# A nanobody against a DUF35 domain protein

The starting design is a 118-residue nanobody facing a DUF35 domain-containing protein from Actinomycetes, possibly just one domain of it. Every structure here is computed, as is every verdict on whether binding rises, falls or holds.

Target: MQFRVDTDGMTFIVGGIRGVMDFETKVQVLDKSSGVPLFDVDVMAVLTGERPEQLTVRVVGQPSGIEIGTRVRFRDLSARTWEMGDRHGVSFKASRVEPWTAGRSSGDGKAA

Starting nanobody: QVQLQESGGGLVQPGGSLRLSCAASGSTFDISIMGWYRQVPGKERELVATIINSIIRIFADSARGRFTISRGNAKNTVYLQMNNLKPEDTAVYYCWSRLDGPDSGSTWGQGTQVTVSS

Numbering is sequential along each chain, not by an antibody scheme. Target residues are labelled "target"; all others are the nanobody's.

CDR2 lies against the target's strands and adjoining loops, with I55 and I56 on largely hydrophobic surface and R57 paired with target D6. CDR3 reaches target E83, D86 and H88, while framework L47 rests on target F3. Each mutant is made from the running best and compared with it, beginning with this design.

## CDR2 and the base of CDR3

The first mutant is I56M+F59Y. I56 packs against target V5, E53, L55 and F92, and F59 against target D6. The modelled interaction gets weaker, and no reliable pose emerges. Flexible methionine may fill the hydrophobic site less well than branched isoleucine, though the tyrosine could also be responsible.

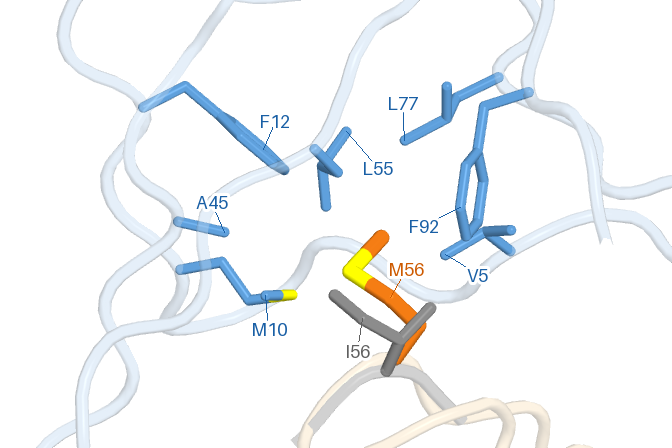
I56M near target V5, L55 and F92, with the old side chain gray, the new one orange and target residues blue. Throughout, dashed lines are the polar contacts of just the one model drawn; the text follows the consensus of the predictions, so the two can differ.

S54G+L99G removes the side chains of residues whose backbones hydrogen-bond to target E53 and H88, respectively. This mutant is predicted to bind worse and cannot be placed with confidence. Glycine can still make backbone bonds, so the old contacts do not explain the loss.

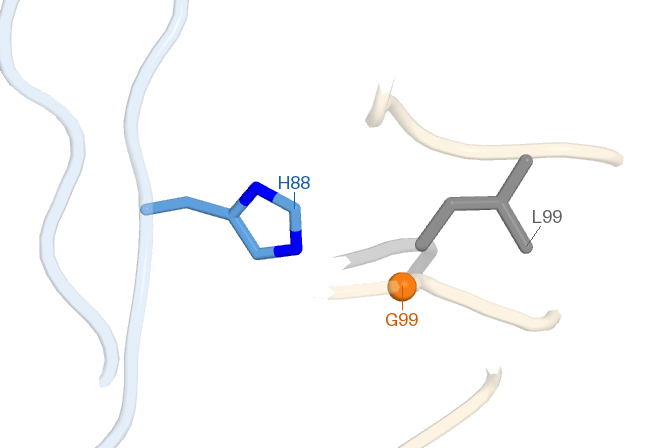
L99G beside target H88, with the mutant laid onto the earlier pose.

Next comes I55A+F59P+L99F+G105M. I55 nestles among target M10, A45, V46, L47, E50 and E53. F59 touches target D6, L99 bonds to target H88, and G105 has no steady partner. The modelled interface deteriorates, leaving the pose uncertain. Alanine would give up much of the packing at 55, and proline could distort the strand at 59.

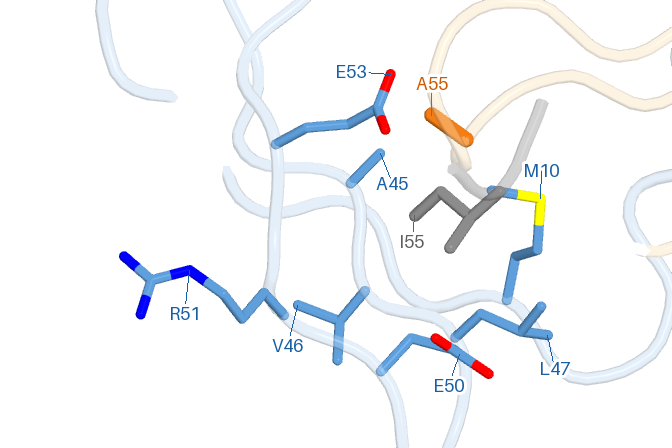
I55A near target M10, A45 and L47, with the mutant laid onto the earlier pose.

I55W+I56V+L99H+G105Q changes both CDR2 isoleucines, on their hydrophobic patches, along with the same CDR3 positions. Predicted binding is worse, again without a dependable pose. Tryptophan may crowd its site while valine underfills the next, but neither effect is isolated.

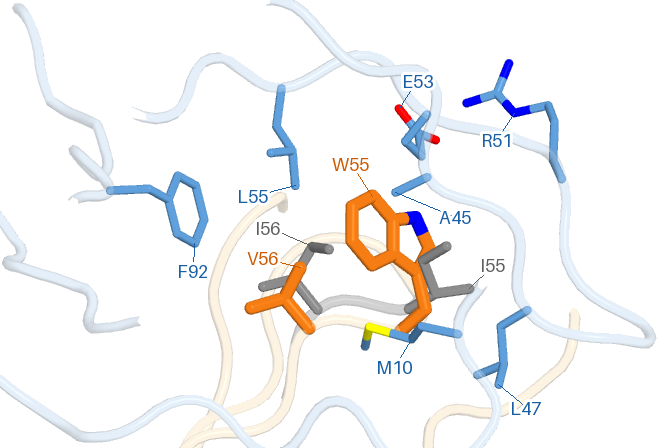
I55W+I56V among target M10, A45, L47, L55 and F92.

## Around target E53 and CDR1

In N53R+G101R+D103T, N53 starts out hydrogen-bonded to and packed against target E53. G101 grazes target D86, and D103 makes no lasting contact. The modelled interaction gets stronger, and this becomes the running best. R53 forms a salt bridge with target E53 and packs on target F92, while R101 and T103 lack steady partners and L99 loses its bond to target H88. All three edits make the nanobody more positive, which plausibly suits this acidic surface.

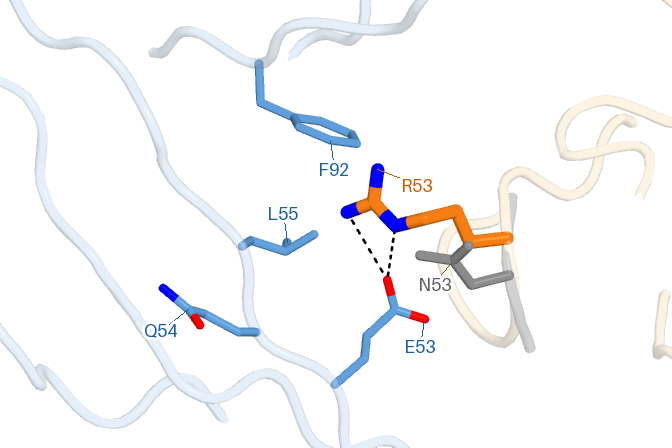
N53R with target E53, Q54, L55 and F92.

D30G+S54G alters D30, which has no regular target contact, and S54, whose backbone bonds to target E53. The modelled interface improves, and both edits are kept. G54 retains that bond. R101 now packs on target H88, P102 on target E83, and I52 replaces L47 against target F3. Glycine may ease the CDR2 turn, though its earlier pairing with L99G suggests that context matters.

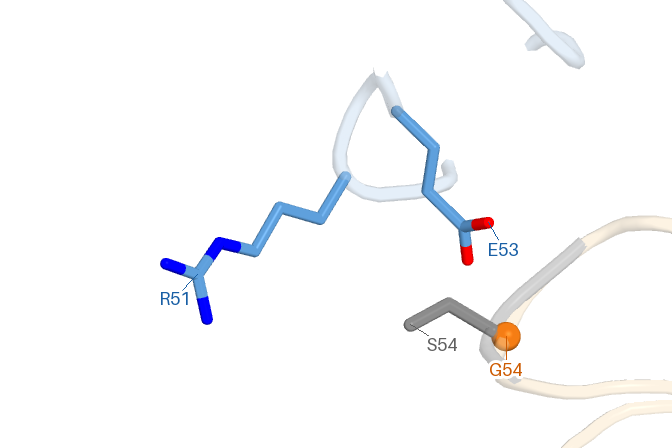
S54G beside target R51 and E53.

I33D puts a charge on a CDR1 residue that only brushes target F3 and T81. The mutant is predicted to bind better and becomes the running best. D33 hardly reaches target H88, but the pose shifts. R57 gains packing and a hydrogen bond with target D6, and L47 takes target F3 back from I52. G54 loses its bond to target E53, and I55 leaves target E50. The benefit probably comes from this reseating.

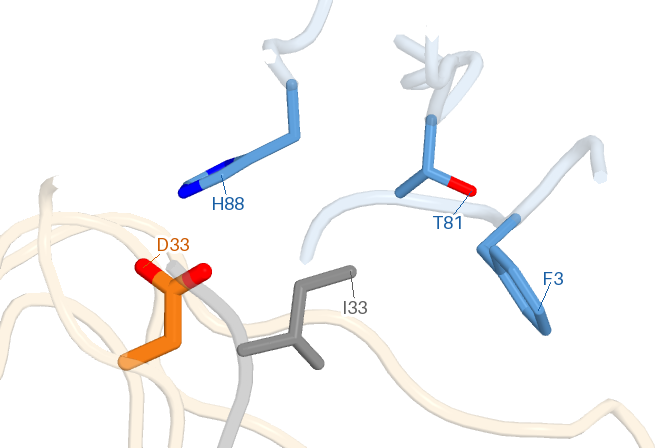
I33D with target F3, T81 and H88.

## CDR3 and the CDR2 turn

D100R+P102E replaces residues in glancing contact with target H88 and D86, respectively. Predicted binding is about the same, so neither edit is kept. R100 forms a salt bridge with target E53, E102 skims target D86, R87 and H88, and F59 loses a backbone bond to target R4. Gains and losses may cancel.

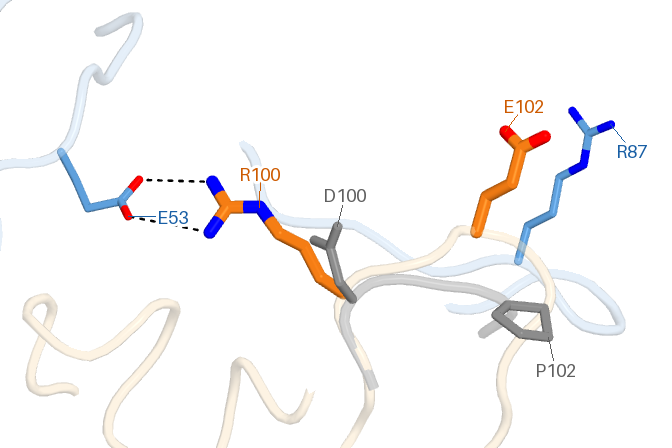
D100R+P102E near target E53 and R87, with the old binder laid onto the new pose.

For G54D+L99W, G54 begins just within reach of target E50, and the L99 backbone is again bonded to target H88. The modelled interaction gets much weaker. D54 sits close to the like-charged target E53, and W99 finds no stable partner. Framework R71 and K75 lose their links to target E50 and G49, although R53 gains a bond to target Q54. Charge repulsion is a likely contributor.

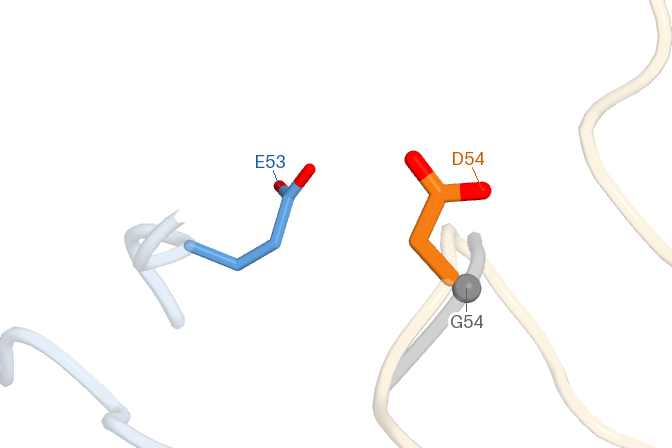
G54D next to target E53.

G105P stiffens a CDR3 position with no consistent target contact. The modelled interface holds about level, and the running best stands. P105 makes no steady contact either, and the bond from L99 to target H88 disappears at little apparent cost.

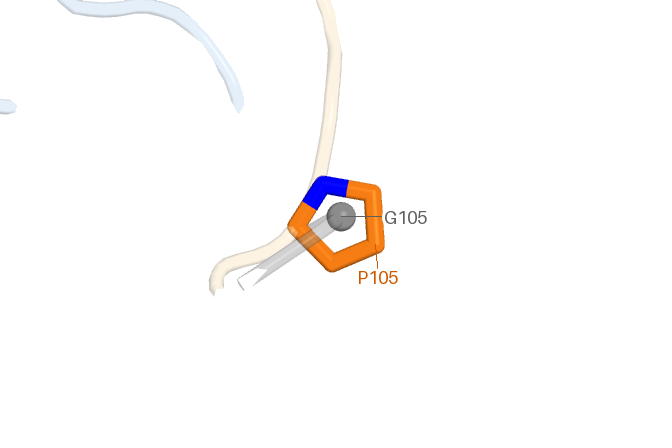
G105P, with no target residue close enough to draw.

R98T shortens a side chain that forms a salt bridge with target E83 and both hydrogen-bonds to and packs on target H88. The mutant is predicted to bind far worse. T98 keeps none of these contacts, and L99 also lets go of target H88. This single edit suggests that arginine's reach and charge help anchor CDR3.

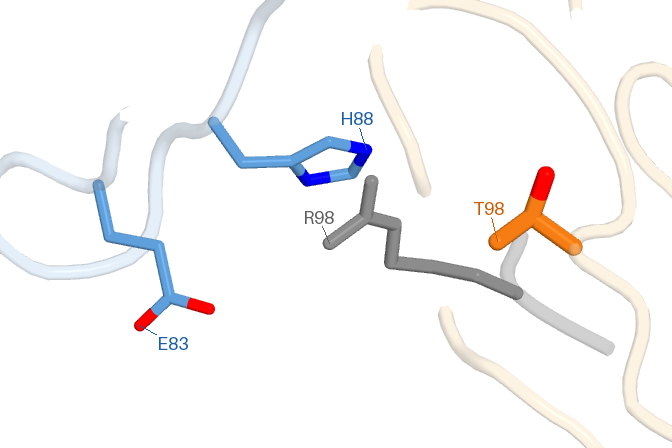
R98T with target E83 and H88.

D100R+R101G moves an arginine one place along the loop, where both old residues only graze target H88. The modelled interface improves, giving a new running best. R100 has no steady partner, but G101, P102 and S104 all hydrogen-bond through their backbones to target H88, replacing the bond from L99. Glycine may let the loop lie closer, although the two edits are not separated.

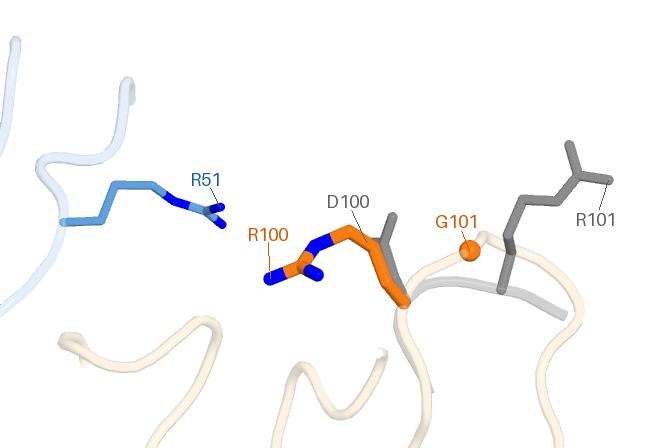
D100R+R101G near target R51, with the old binder laid onto the new pose.

R53D+R100E reverses two charges: R53 lies against target E53, and R100 has no fixed contact. The modelled interaction weakens sharply, and no trustworthy pose remains. Both positions have reached target E53 as arginines, so acids there are probably repelled.

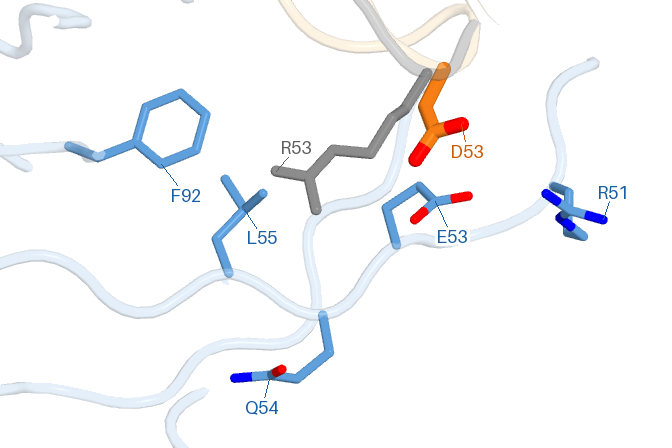
R53D near target R51, E53 and F92, with the mutant laid onto the earlier pose.

In F59Y+R98F+G101N, F59 initially packs on target D6 and shares a backbone bond with target R4. R98 holds target E83 and H88, and G101 bonds to target H88. Predicted binding is much worse. Y59 and F98 keep only their packing, on target D6 and H88, while N101, P102 and S104 make no bonds to target H88. The loop's polar network seems to unravel, with blame not assignable to one edit.

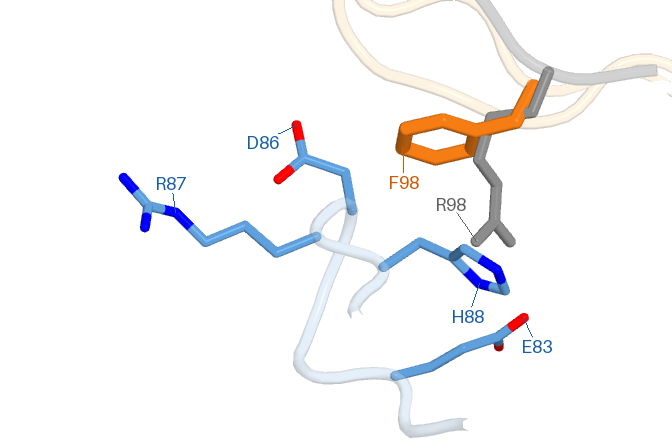
R98F with target E83, D86, R87 and H88.

## Target D6, V90 and their surroundings

G54D+R57N changes the glycine near target E50 and an arginine with extensive contacts. R57 pairs with target D6 through backbone and salt bridge, bonds to the target D8 backbone, and packs on target L47. The modelled interface deteriorates badly, with no convincing pose. Asparagine lacks arginine's charge and reach, and D54 may again face repulsion.

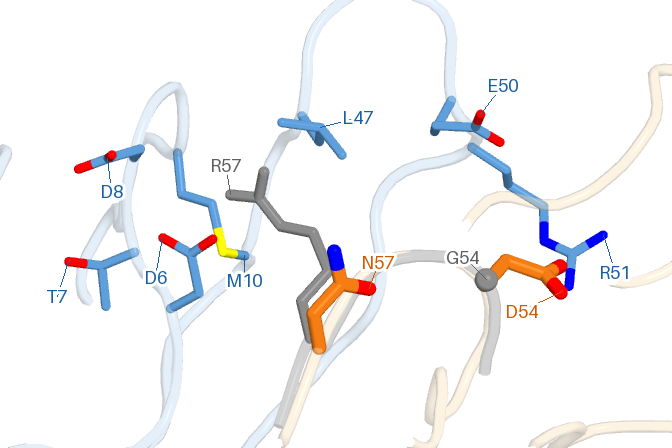
G54D+R57N near target D6, D8, L47 and E50.

I52L+G105P+S106P alters I52, which rests on target V90, and two residues without steady contacts. The modelled interaction is essentially unchanged, and the edits are set aside. L52 still rests on target V90, neither proline engages the target, and R100 gains a salt bridge to target E53. Leucine appears to be an adequate hydrophobic substitute.

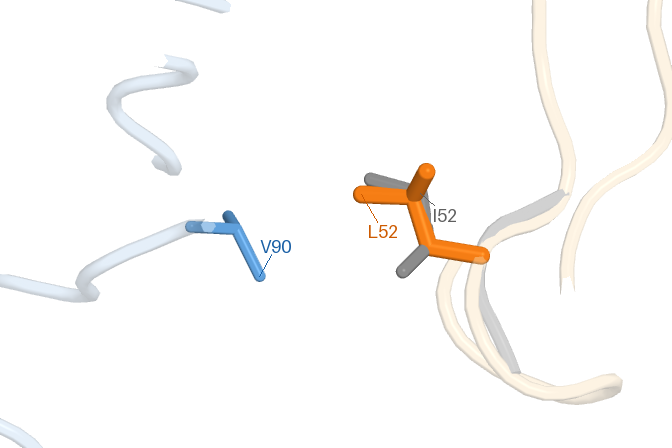
I52L against target V90.

In F29L+I52L+L99K+G105P, only I52, on target V90, has a stable contact beforehand. This mutant is predicted to bind better and becomes the running best. L52 keeps that contact and the other three make none. R100 bridges to target E53, while R98 loses its salt bridge to target E83. Contacts do not explain the gain; comparison with the previous mutant points to F29L, L99K or retaining S106.

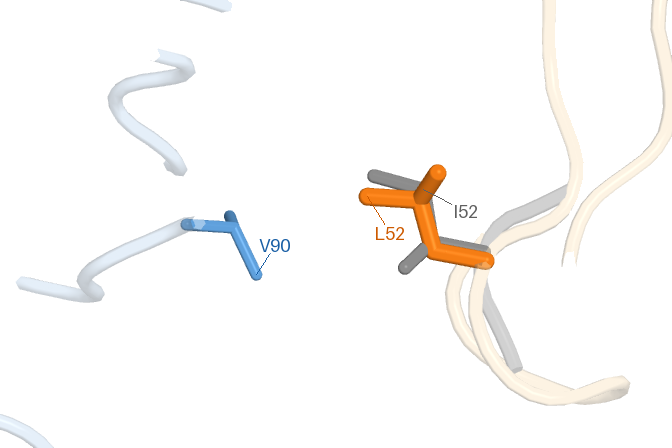
I52L beside target V90.

L52Q+R57D makes the contact with target V90 polar and reverses the charge facing target D6. The modelled interaction gets far weaker. The nanobody adopts a different pose, with neither new residue steadily engaged. Repulsion from target D6 and lost hydrophobic packing could both contribute.

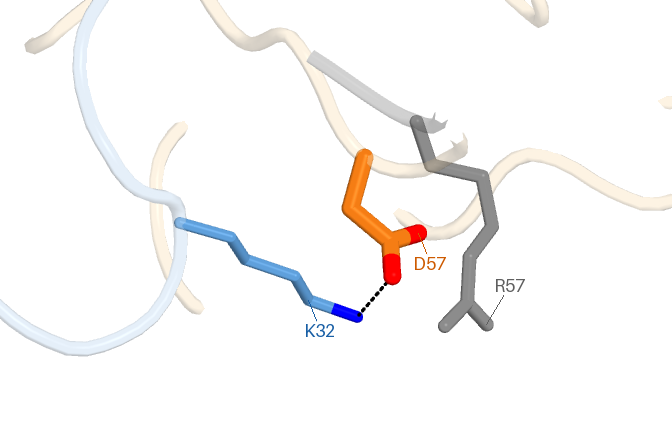
R57D near target K32, with the old binder laid onto the new pose.

G54R+I55Y+R57Y+R98K changes G54 near target E50, I55 among target M10, A45 and L47, R57 on target D6, and R98 on target H88. The modelled interface deteriorates greatly. In a shifted pose, R54 bridges to target E53 but approaches the positive target R51, and Y55 bonds to the backbones of target A45 and E53. Y57 scarcely touches target D6, K98 moves to target G89, and I56 leaves target V5 and F92. The new bonds apparently cannot offset the lost anchors.

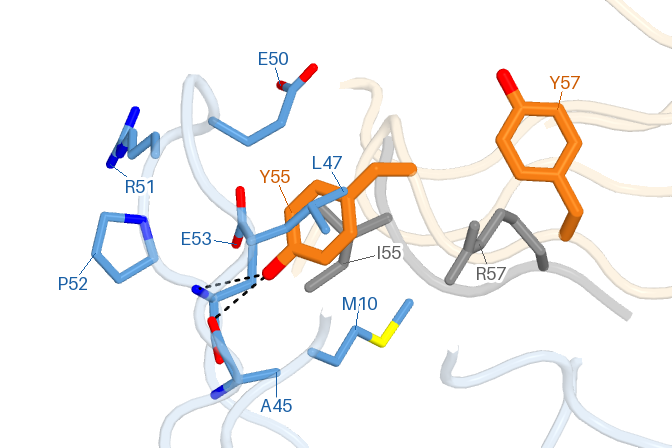
I55Y+R57Y near target M10, A45, L47 and E53.

## What this target wants

The overall best carries F29L+D30G+I33D+I52L+N53R+S54G+L99K+D100R+D103T+G105P, with position 101 back to glycine. It has a confidently modelled interface and is predicted to bind far better than the start.

Final nanobody: QVQLQESGGGLVQPGGSLRLSCAASGSTLGISDMGWYRQVPGKERELVATILRGIIRIFADSARGRFTISRGNAKNTVYLQMNNLKPEDTAVYYCWSRKRGPTSPSTWGQGTQVTVSS

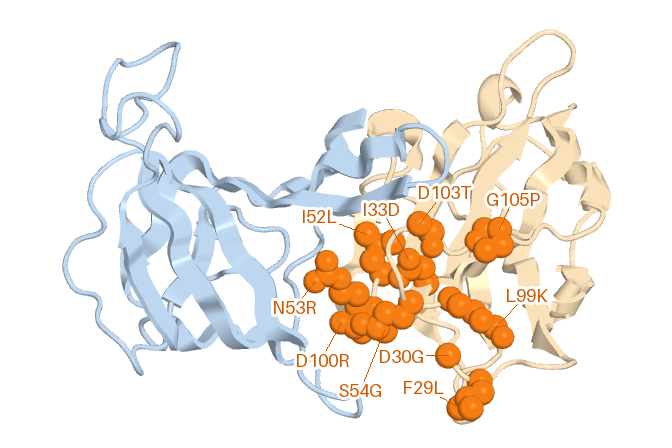
The final complex, with the target pale blue, the nanobody pale orange and side chains that differ from the start as orange spheres.

The predictions favor an aliphatic CDR2 core: isoleucine or leucine at 52 on target V90, I55 against target M10, A45 and L47, and I56 against target V5, L55 and F92. Around it they favor arginines, with R57 on target D6 and D8, R53 and R100 near target E53, and R98 on target H88. Framework R71 and K75 add salt bridges to target E50. Glycine suits 54 and 101, the latter in a loop whose backbone bonds to target H88.

They disfavor replacing R98 or R57, resizing I55 or I56, and introducing acids at 53, 54, 57 or 100. Apart from R98, these warnings rest on combined edits. Acid is not unwelcome everywhere, as I33D shows, and a new salt bridge alone does not ensure stronger predicted binding.